# Mutating a minibinder against deoxyribosyltransferase

A histidine on one helix of the target, deoxyribosyltransferase, marked the site, with a tryptophan and a proline nearby. The 72-residue starting binder laid its fourth helix across them. All structures and binding effects described here were computed, and none was measured.

Target sequence: MPTKHAIISQPMKGVDPDKVKLQREKAETAVRAAGYEPIDTVYEEDFKYDVNNDVVNPALWHMGLALMRLSKAHMIYMCDGWDTTRGCTLEHQAALAFGVDIMYETN

Starting binder: MSLQEIVERAVREILEEGLASDIEELVEAVRRRLIEELGPEGEEVSDEEIAFRIGRAVAEDEELDELWRRRR

A model of the two together, with the target as the first chain:
């Protein structure tokens, strides 16, 4: 069976790093239990969008990289708190608009 | 302190002081701060990785993004 991949969408700003790590581990466990393999959040090839490409909006540029990663995934897992951050909210909307399967953290 | 946290702090300080007007200048200024914090290991981080982490910092922190937008 071909490997299915998932993106984990996790809010980072203002969150205790230890809690971020625990939340990530929980998400990876759930994603694998559902039959998906998590994709790394940073690809070395994404560094090709560097300073020499006349980037004037680095936040939007980074969001573009996140969408390129999302295009490689069959599913996105939304961690608790995703709806409080601009990046996770945009990933969620893209998943809805373009038909990526969505799984939500449960508690 | 993680590499990303060092970059986030550096970006804030550099932009608040008006020390970078484009991404290339910001990358170079951040590298100098990485060298101050990490010593020689700060020279080993590629310009591309620094640029990526700057993008992540301003994508995740709207206050930093606003500082970037108001730069000269």
């Amino acid at each position: 069976m071909p490997t299915k991949h998932a993106i984990i969408s996790q809010p980072m700003k203002g969150v205790d790093p230890d809690k971020v790590k625990l939340q990530r581990e929980k998400a990876e466990t759930a994603v694998r239990a559902a039959g998906y393999e998590p994709i790394d959040t940073v690809y070395e090839e994404d560094f090709k969008y560097d300073v020499n490409n006349d980037v004037v909006n680095p936040a939007l540029w980074h969001m573009g990289l996140a969408l390129m990663r999302l295009s490689k995934a069959h599913m996105i897992y939304m961690c608790d708190g995703w709806d409080t951050t601009r990046g996770c909210t945009l990933e969620h909307q893209a998943a809805l608009a373009f038909g990526v399967d969505i799984m939500y953290e449960t508690n | 302190m993680s590499l990303q946290e060092i970059v986030e702090r550096a970006v804030r300080e550099i932009l608040e002081e008006g020390l970078a007007s484009d991404i290339e200048e910001l990358v170079e200024a951040v590298r100098r701060r990485l060298i101050e914090e990490l010593g020689p290991e700060g020279e080993e981080v590629s310009d591309e990785e620094i640029a990526f982490r700057i993008g992540r910092a301003v994508a995740e922190d709207e206050e930093l993004d606003e500082l970037w937008r108001r730069r000269r």

Each mutant was made from, and compared with, the best design so far, called the reference. Mutated positions always belonged to the binder, and the residues they touched to the target.

1. The first mutant altered helix 4, with lysine in place of Glu48, glycine of Ala51, tyrosine of Phe52 and asparagine of Gly55. Phe52 had rested against target Phe47, Trp61, His62 and Leu65, while Gly55 had grazed Pro58. It ranked far worse and could not be docked reliably. Crowding by Asn55 was one possible cause.

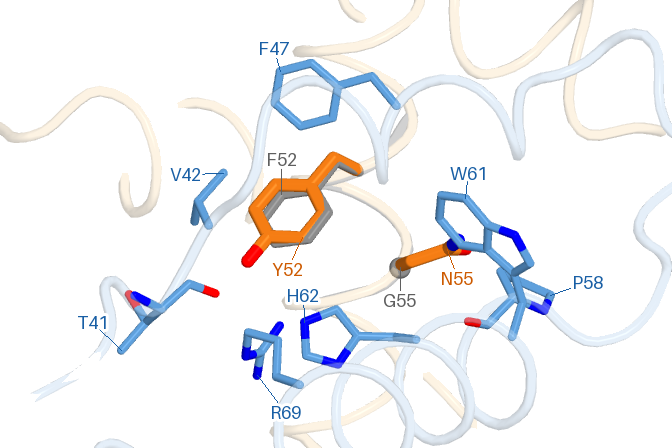
Tyrosine in place of Phe52 and asparagine of Gly55, overlaid on the earlier pose near target Trp61 and His62 (old side chains gray, new orange, target blue). These views use one predicted model apiece and draw its polar contacts as dashes; the text counts only contacts that most of the models share.

2. Helix 2 received phenylalanine in place of Ile23, which had touched target Val51 and Pro58. Predicted affinity increased, and this became the reference. The ring reached Tyr49, Val55, Pro58 and Trp61, probably filling that hydrophobic patch more completely than isoleucine.

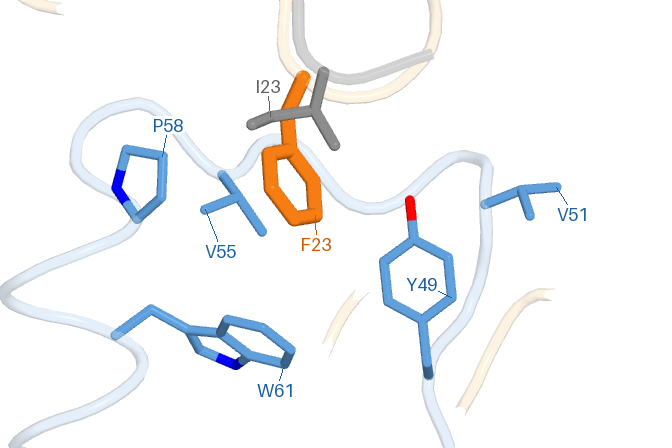
Phenylalanine in place of Ile23, among target Tyr49, Val55, Pro58 and Trp61.

3. Next came aspartate in place of Glu24 and Glu49, and tyrosine in place of Phe52 and Arg53. Only Phe52 had made firm contacts, with target Tyr43, His62 and Leu65. The mutant ranked worse. Asp24 hydrogen-bonded to Tyr49, but Tyr52 lost the Tyr43 contact; no single mutation could be blamed.

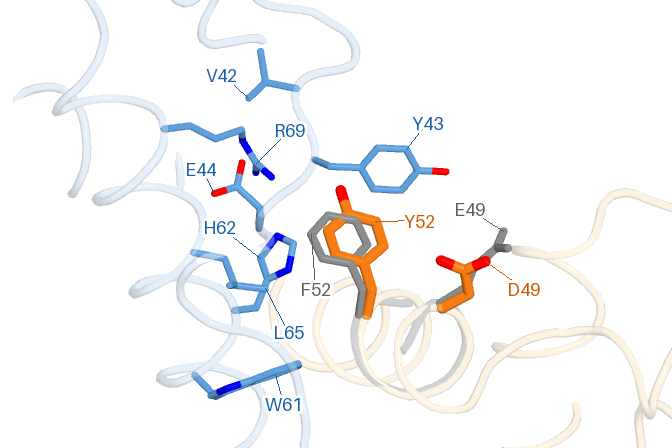
Tyrosine in place of Phe52 and aspartate of Glu49, near target Tyr43, His62 and Leu65.

4. Tyrosine went in place of both Phe52 and Ala59. Each had touched target His62, and the alanine's backbone had bonded to Arg86. The modelled interface improved, and both were kept. Tyr52 hydrogen-bonded to target Arg69, while Tyr59 reached Met63 and bonded to Glu91 and the Gly87 backbone. Rings tipped with hydroxyls apparently suited this partly polar surface, though their contributions were not separated.

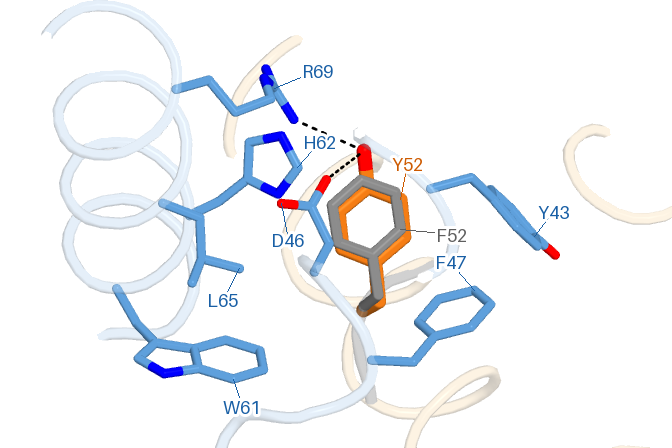
Tyrosine in place of Phe52, beside target Phe47, His62, Leu65 and Arg69.

5. This mutant carried aspartate in place of Tyr52, methionine of Glu60 and tryptophan of Glu62. The tyrosine had covered target Phe47, His62 and Leu65; the glutamates had touched Met12 and Arg86, respectively. The predicted loss was large, and no dependable pose emerged. Trading a ring for a charge beside hydrophobic residues was a likely cause.

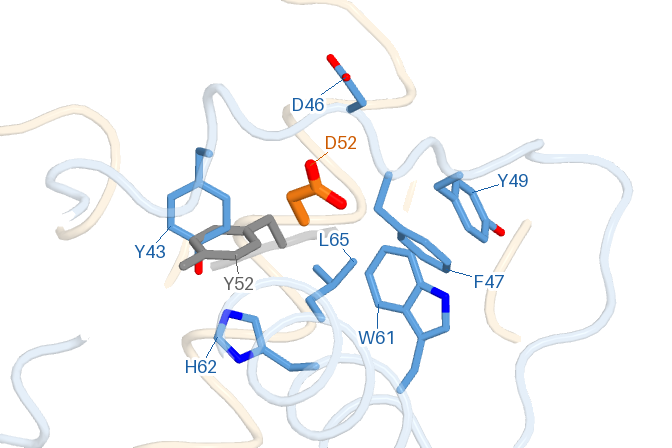
Aspartate in place of Tyr52, near target Phe47, His62 and Leu65.

6. Helix 4 took methionine in place of Gly55, alanine of Val58 and arginine of Glu60. Gly55 had skimmed the target, Val58 had lain on its Pro58 and Ala59, and Glu60 on Met12. Predicted affinity decreased. Met55 reached Tyr49 and Trp61, but Ala58 lost Pro58, and binder Arg56 lost its backbone bond to His62. Methionine's bulk may have displaced the helix.

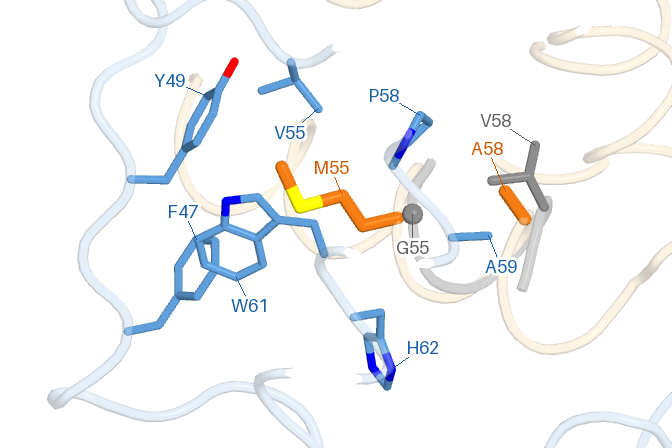
Methionine in place of Gly55 and alanine of Val58, near target Pro58, Trp61 and His62.

7. Isoleucine went in place of Val27, serine of Gly55 and alanine of Arg56. Val27 had lacked steady contacts, Gly55 had brushed target His62, and Arg56 had leaned on it. The set was predicted to be advantageous and became the reference. Ser55 nestled against Pro58 and Trp61 and hydrogen-bonded to His62, while Ala56 kept the backbone bond. Serine plausibly added a polar contact without crowding.

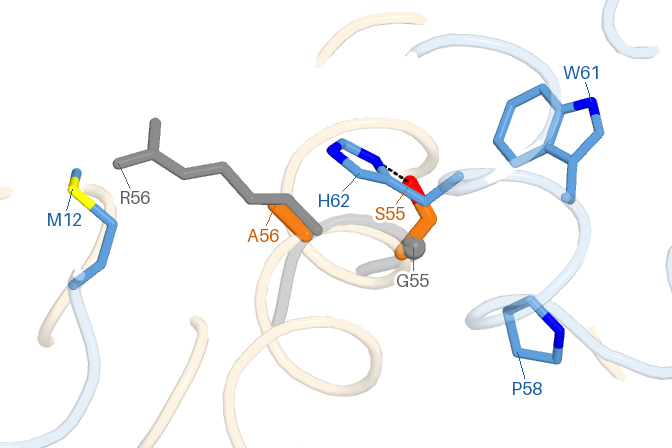
Serine in place of Gly55 and alanine of Arg56, beside target Pro58, Trp61 and His62.

8. The mutations were glutamine in place of Glu48, tyrosine of Arg53, glycine of Tyr59 and arginine of Glu60. Tyr59 had been the most engaged, spanning target His62, Met63, Gly87 and Glu91. The modelled interface deteriorated sharply. Gly59 hardly reached the target, so the missing ring and hydrogen bonds probably mattered, as might glycine's tendency to loosen helices.

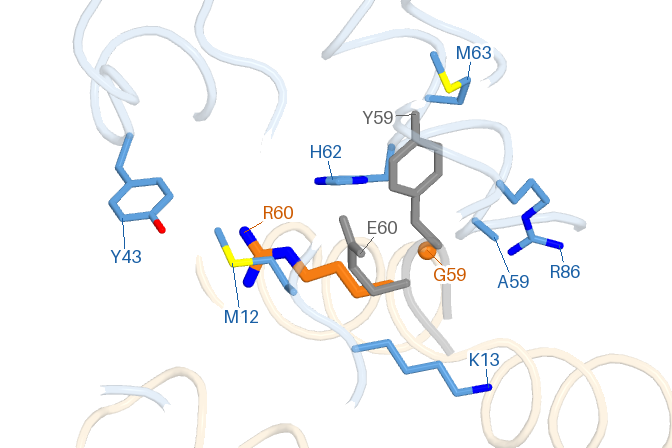
Glycine in place of Tyr59 and arginine of Glu60, near target Met12, His62 and Met63.

9. Valine was tried in place of Tyr52, with aspartate in place of Val58. The former site had contacted target Val42, His62 and Leu65, the latter Pro58 and Ala59. The pair was predicted to be very damaging, leaving the binder's placement uncertain. Valine was probably too short to replace the ring, and aspartate ill suited to nonpolar neighbours.

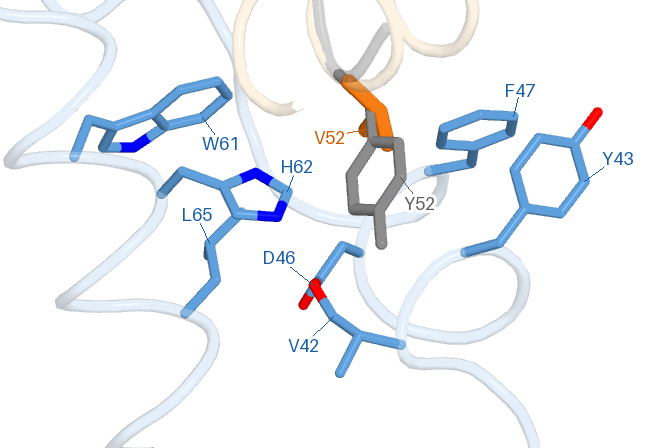
Valine in place of Tyr52, overlaid on the earlier pose near target Val42, His62 and Leu65.

10. Helix 5 received arginine in place of Glu62, which had lain against target Arg86. The result was a predicted loss. Arg62 still touched Arg86, but now paired two positive charges, suggesting repulsion where there had been attraction.

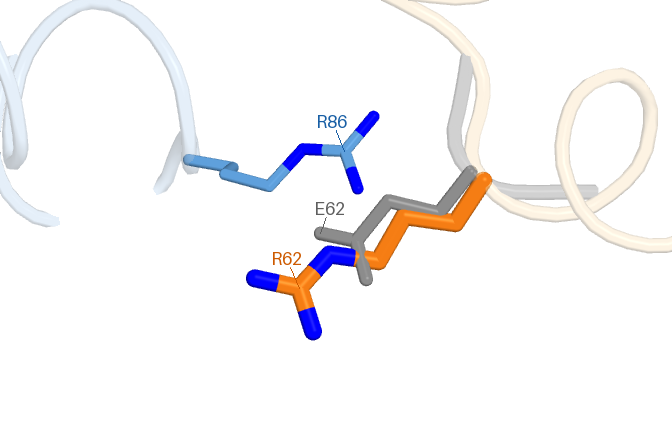
Arginine in place of Glu62, beside target Arg86.

11. Leucine went in place of Ala51, asparagine of Ser55 and threonine of Ala56. Ala51 had touched target Trp61, and the other two had bonded to His62. Predicted affinity decreased steeply, with no trustworthy pose. All three side chains had grown, perhaps beyond what this close approach allowed.

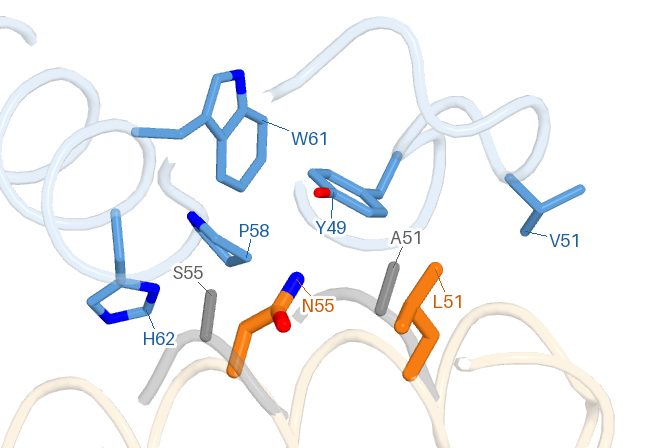
Asparagine in place of Ser55 and leucine of Ala51, near target Trp61 and His62.

12. Three starting residues returned: phenylalanine in place of Tyr52, glycine of Ser55 and alanine of Tyr59. All the outgoing residues had contacted target His62. The modelled interface deteriorated. Phe52 remained well packed, but the hydrogen bonds from position 55 to His62 and from 59 to Gly87 and Glu91 vanished, making those positions the likelier culprits.

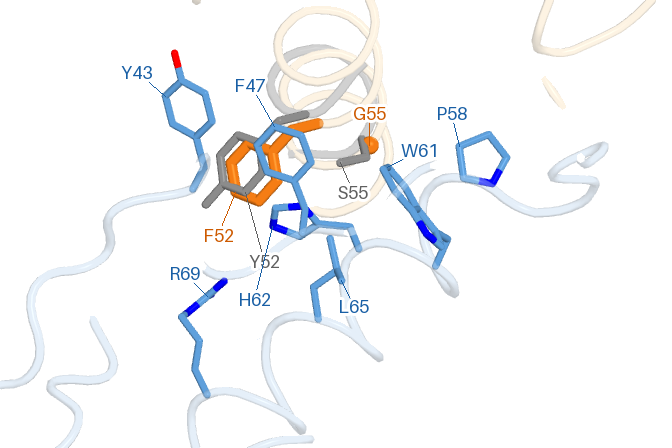
Phenylalanine in place of Tyr52 and glycine of Ser55, near target Tyr43, His62 and Leu65.

13. Glutamine was put in place of Arg69, whose charge on helix 5 had sat near target Arg86. The mutation was predicted to be tolerated, ranking about level, so the reference stood. Gln69 only grazed Asn57, and removing this like charge seemed to bring no net benefit.

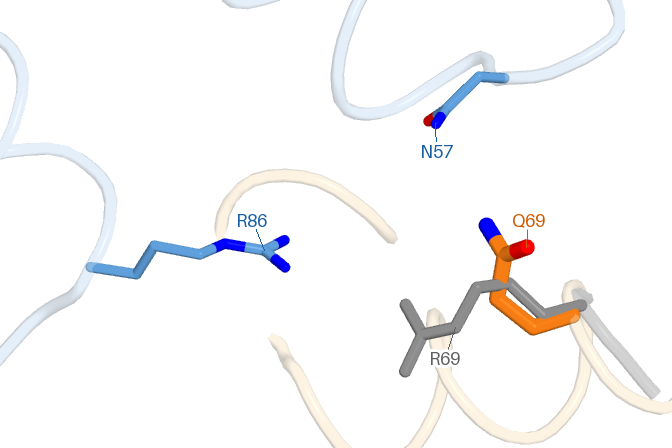
Glutamine in place of Arg69, near target Asn57 and Arg86.

14. Glutamine in place of Arg69 recurred, with threonine in place of Asp22, lysine of Asp47 and aspartate of Arg72. Arg69 had neighboured target Arg86; the others had no lasting contacts. This mutant ranked better and became the reference. None of the new side chains engaged firmly, though binder Phe23, Ile27 and Ala51 gained contact with target Tyr49 as some Trp61 packing disappeared. The contacts left the gain unexplained.

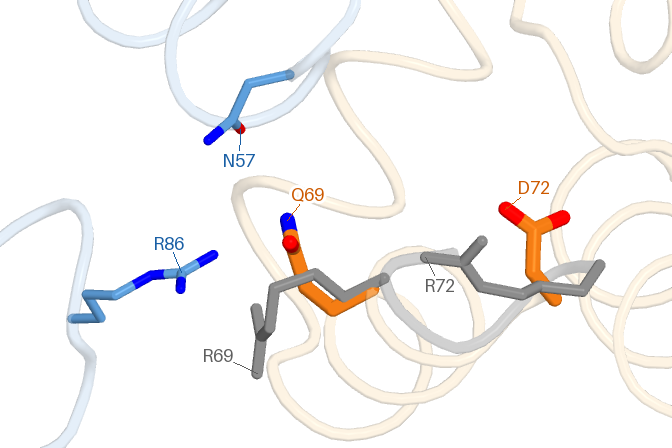
Glutamine in place of Arg69 and aspartate of Arg72, with target Asn57 and Arg86.

15. Lysine went in place of Glu24, valine of Ile50 and alanine of Val58. Glu24 had brushed target Tyr49 and Val51, Ile50 had no steady partner, and Val58 had touched Pro58 and Ala59. A predicted gain followed, and all three were carried forward. Lys24 lay against Val51 and made a backbone hydrogen bond with Asp54, possibly outweighing Ala58's loss of Pro58.

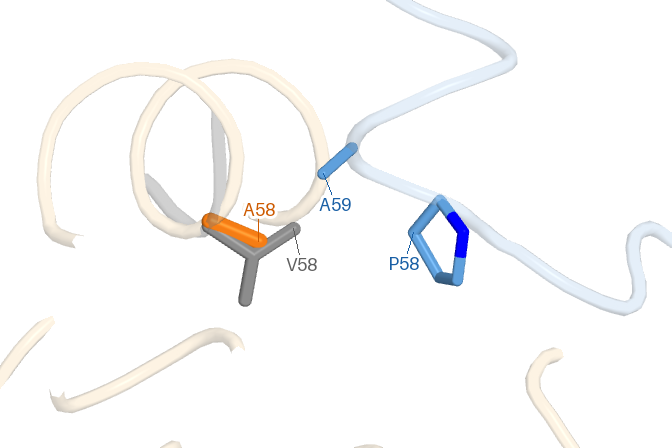
Alanine in place of Val58, beside target Pro58 and Ala59.

16. This mutant had alanine in place of Phe23, asparagine of Lys24 and leucine of Glu60. Phe23 had covered target Tyr49, Val55 and Pro58, Lys24 had held Val51 and Asp54, and Glu60 had met Met12. It ranked far worse. All three replacements made only glancing contacts, and helix 2 had probably lost its grip on the target loop.

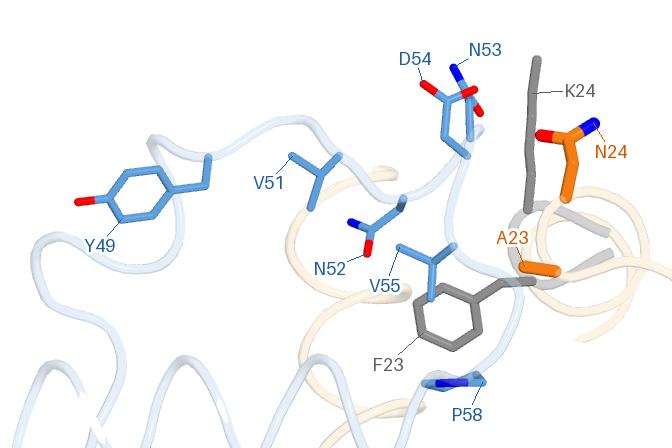
Alanine in place of Phe23 and asparagine of Lys24, near target Tyr49, Val51 and Val55.

17. Tryptophan in place of Ala51 accompanied serine in place of Tyr52. Ala51 had touched target Tyr49; Tyr52 had contacted Val42, Tyr43, His62, Leu65 and Arg69. Predicted affinity decreased greatly. Trp51 spread over Tyr49, Val51, Val55 and Trp61, apparently at the expense of helix 2, while Ser52 scarcely reached His62. The new ring did not seem to compensate for the old one.

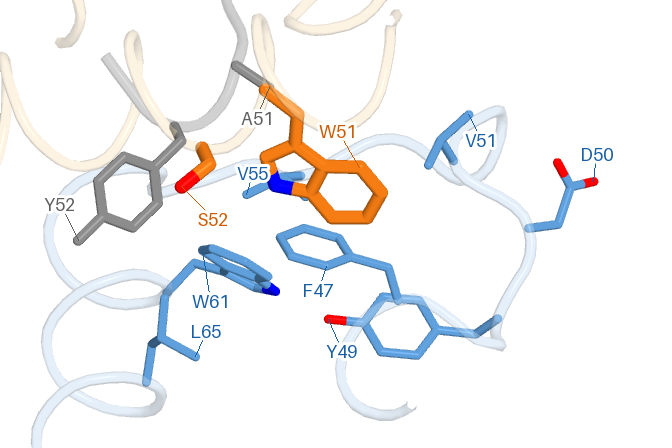
Tryptophan in place of Ala51 and serine of Tyr52, near target Tyr49, Trp61 and Leu65.

18. Histidine went in place of Lys24, glutamate of Arg53 and leucine of Trp68. Lys24 had bonded to target Asp54, Arg53 had grazed Tyr43, and Trp68 had rested on Pro58 while bonding to the Val56 backbone. The predicted loss was large. His24 retained only Val51, and Leu68 made no stable contact, probably because leucine lacked the indole's reach and hydrogen-bond donor.

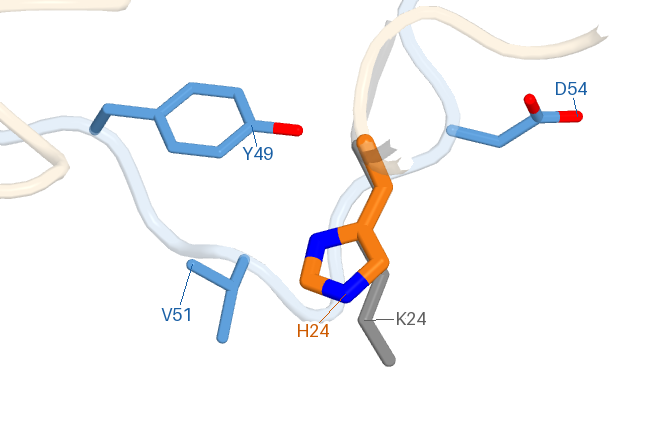
Histidine in place of Lys24, near target Tyr49, Val51 and Asp54.

Mutant 15 was the best design overall, ranking far better than the start with a confidently predicted interface.

Final binder: MSLQEIVERAVREILEEGLASTFKELIEAVRRRLIEELGPEGEEVSKEEVAYRISAAAYEDEELDELWQRRD

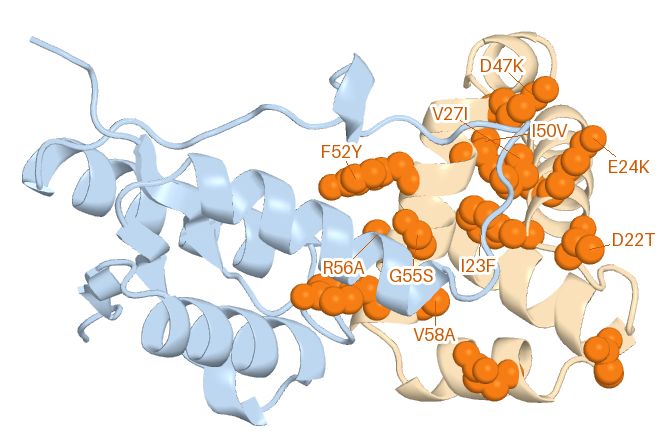
The final complex, with the target pale blue, the binder pale orange and side chains differing from the start as orange spheres.

The predictions favored four aromatic anchors on the binder: Phe23 on target Tyr49, Val55 and Pro58; a ring at 52 on His62 and Leu65; Tyr59 reaching Gly87 and Glu91; and Trp68 on Pro58 and the Val56 backbone. Between these, they favored small residues at binder positions 51, 55 and 56, notably a serine at 55 bonding to target His62. At the edges, the best model kept binder Lys24 against the target loop, Asp61 paired with target Lys13, and Glu62 and Asp65 beside target Arg86. The predictions disfavored shrinking the anchors, adding bulk at 51 or 55, placing aspartate at 52 or 58, and putting a positive charge at 62. Most of these preferences were inferred from combined mutations; only those at binder positions 23 and 62 were isolated.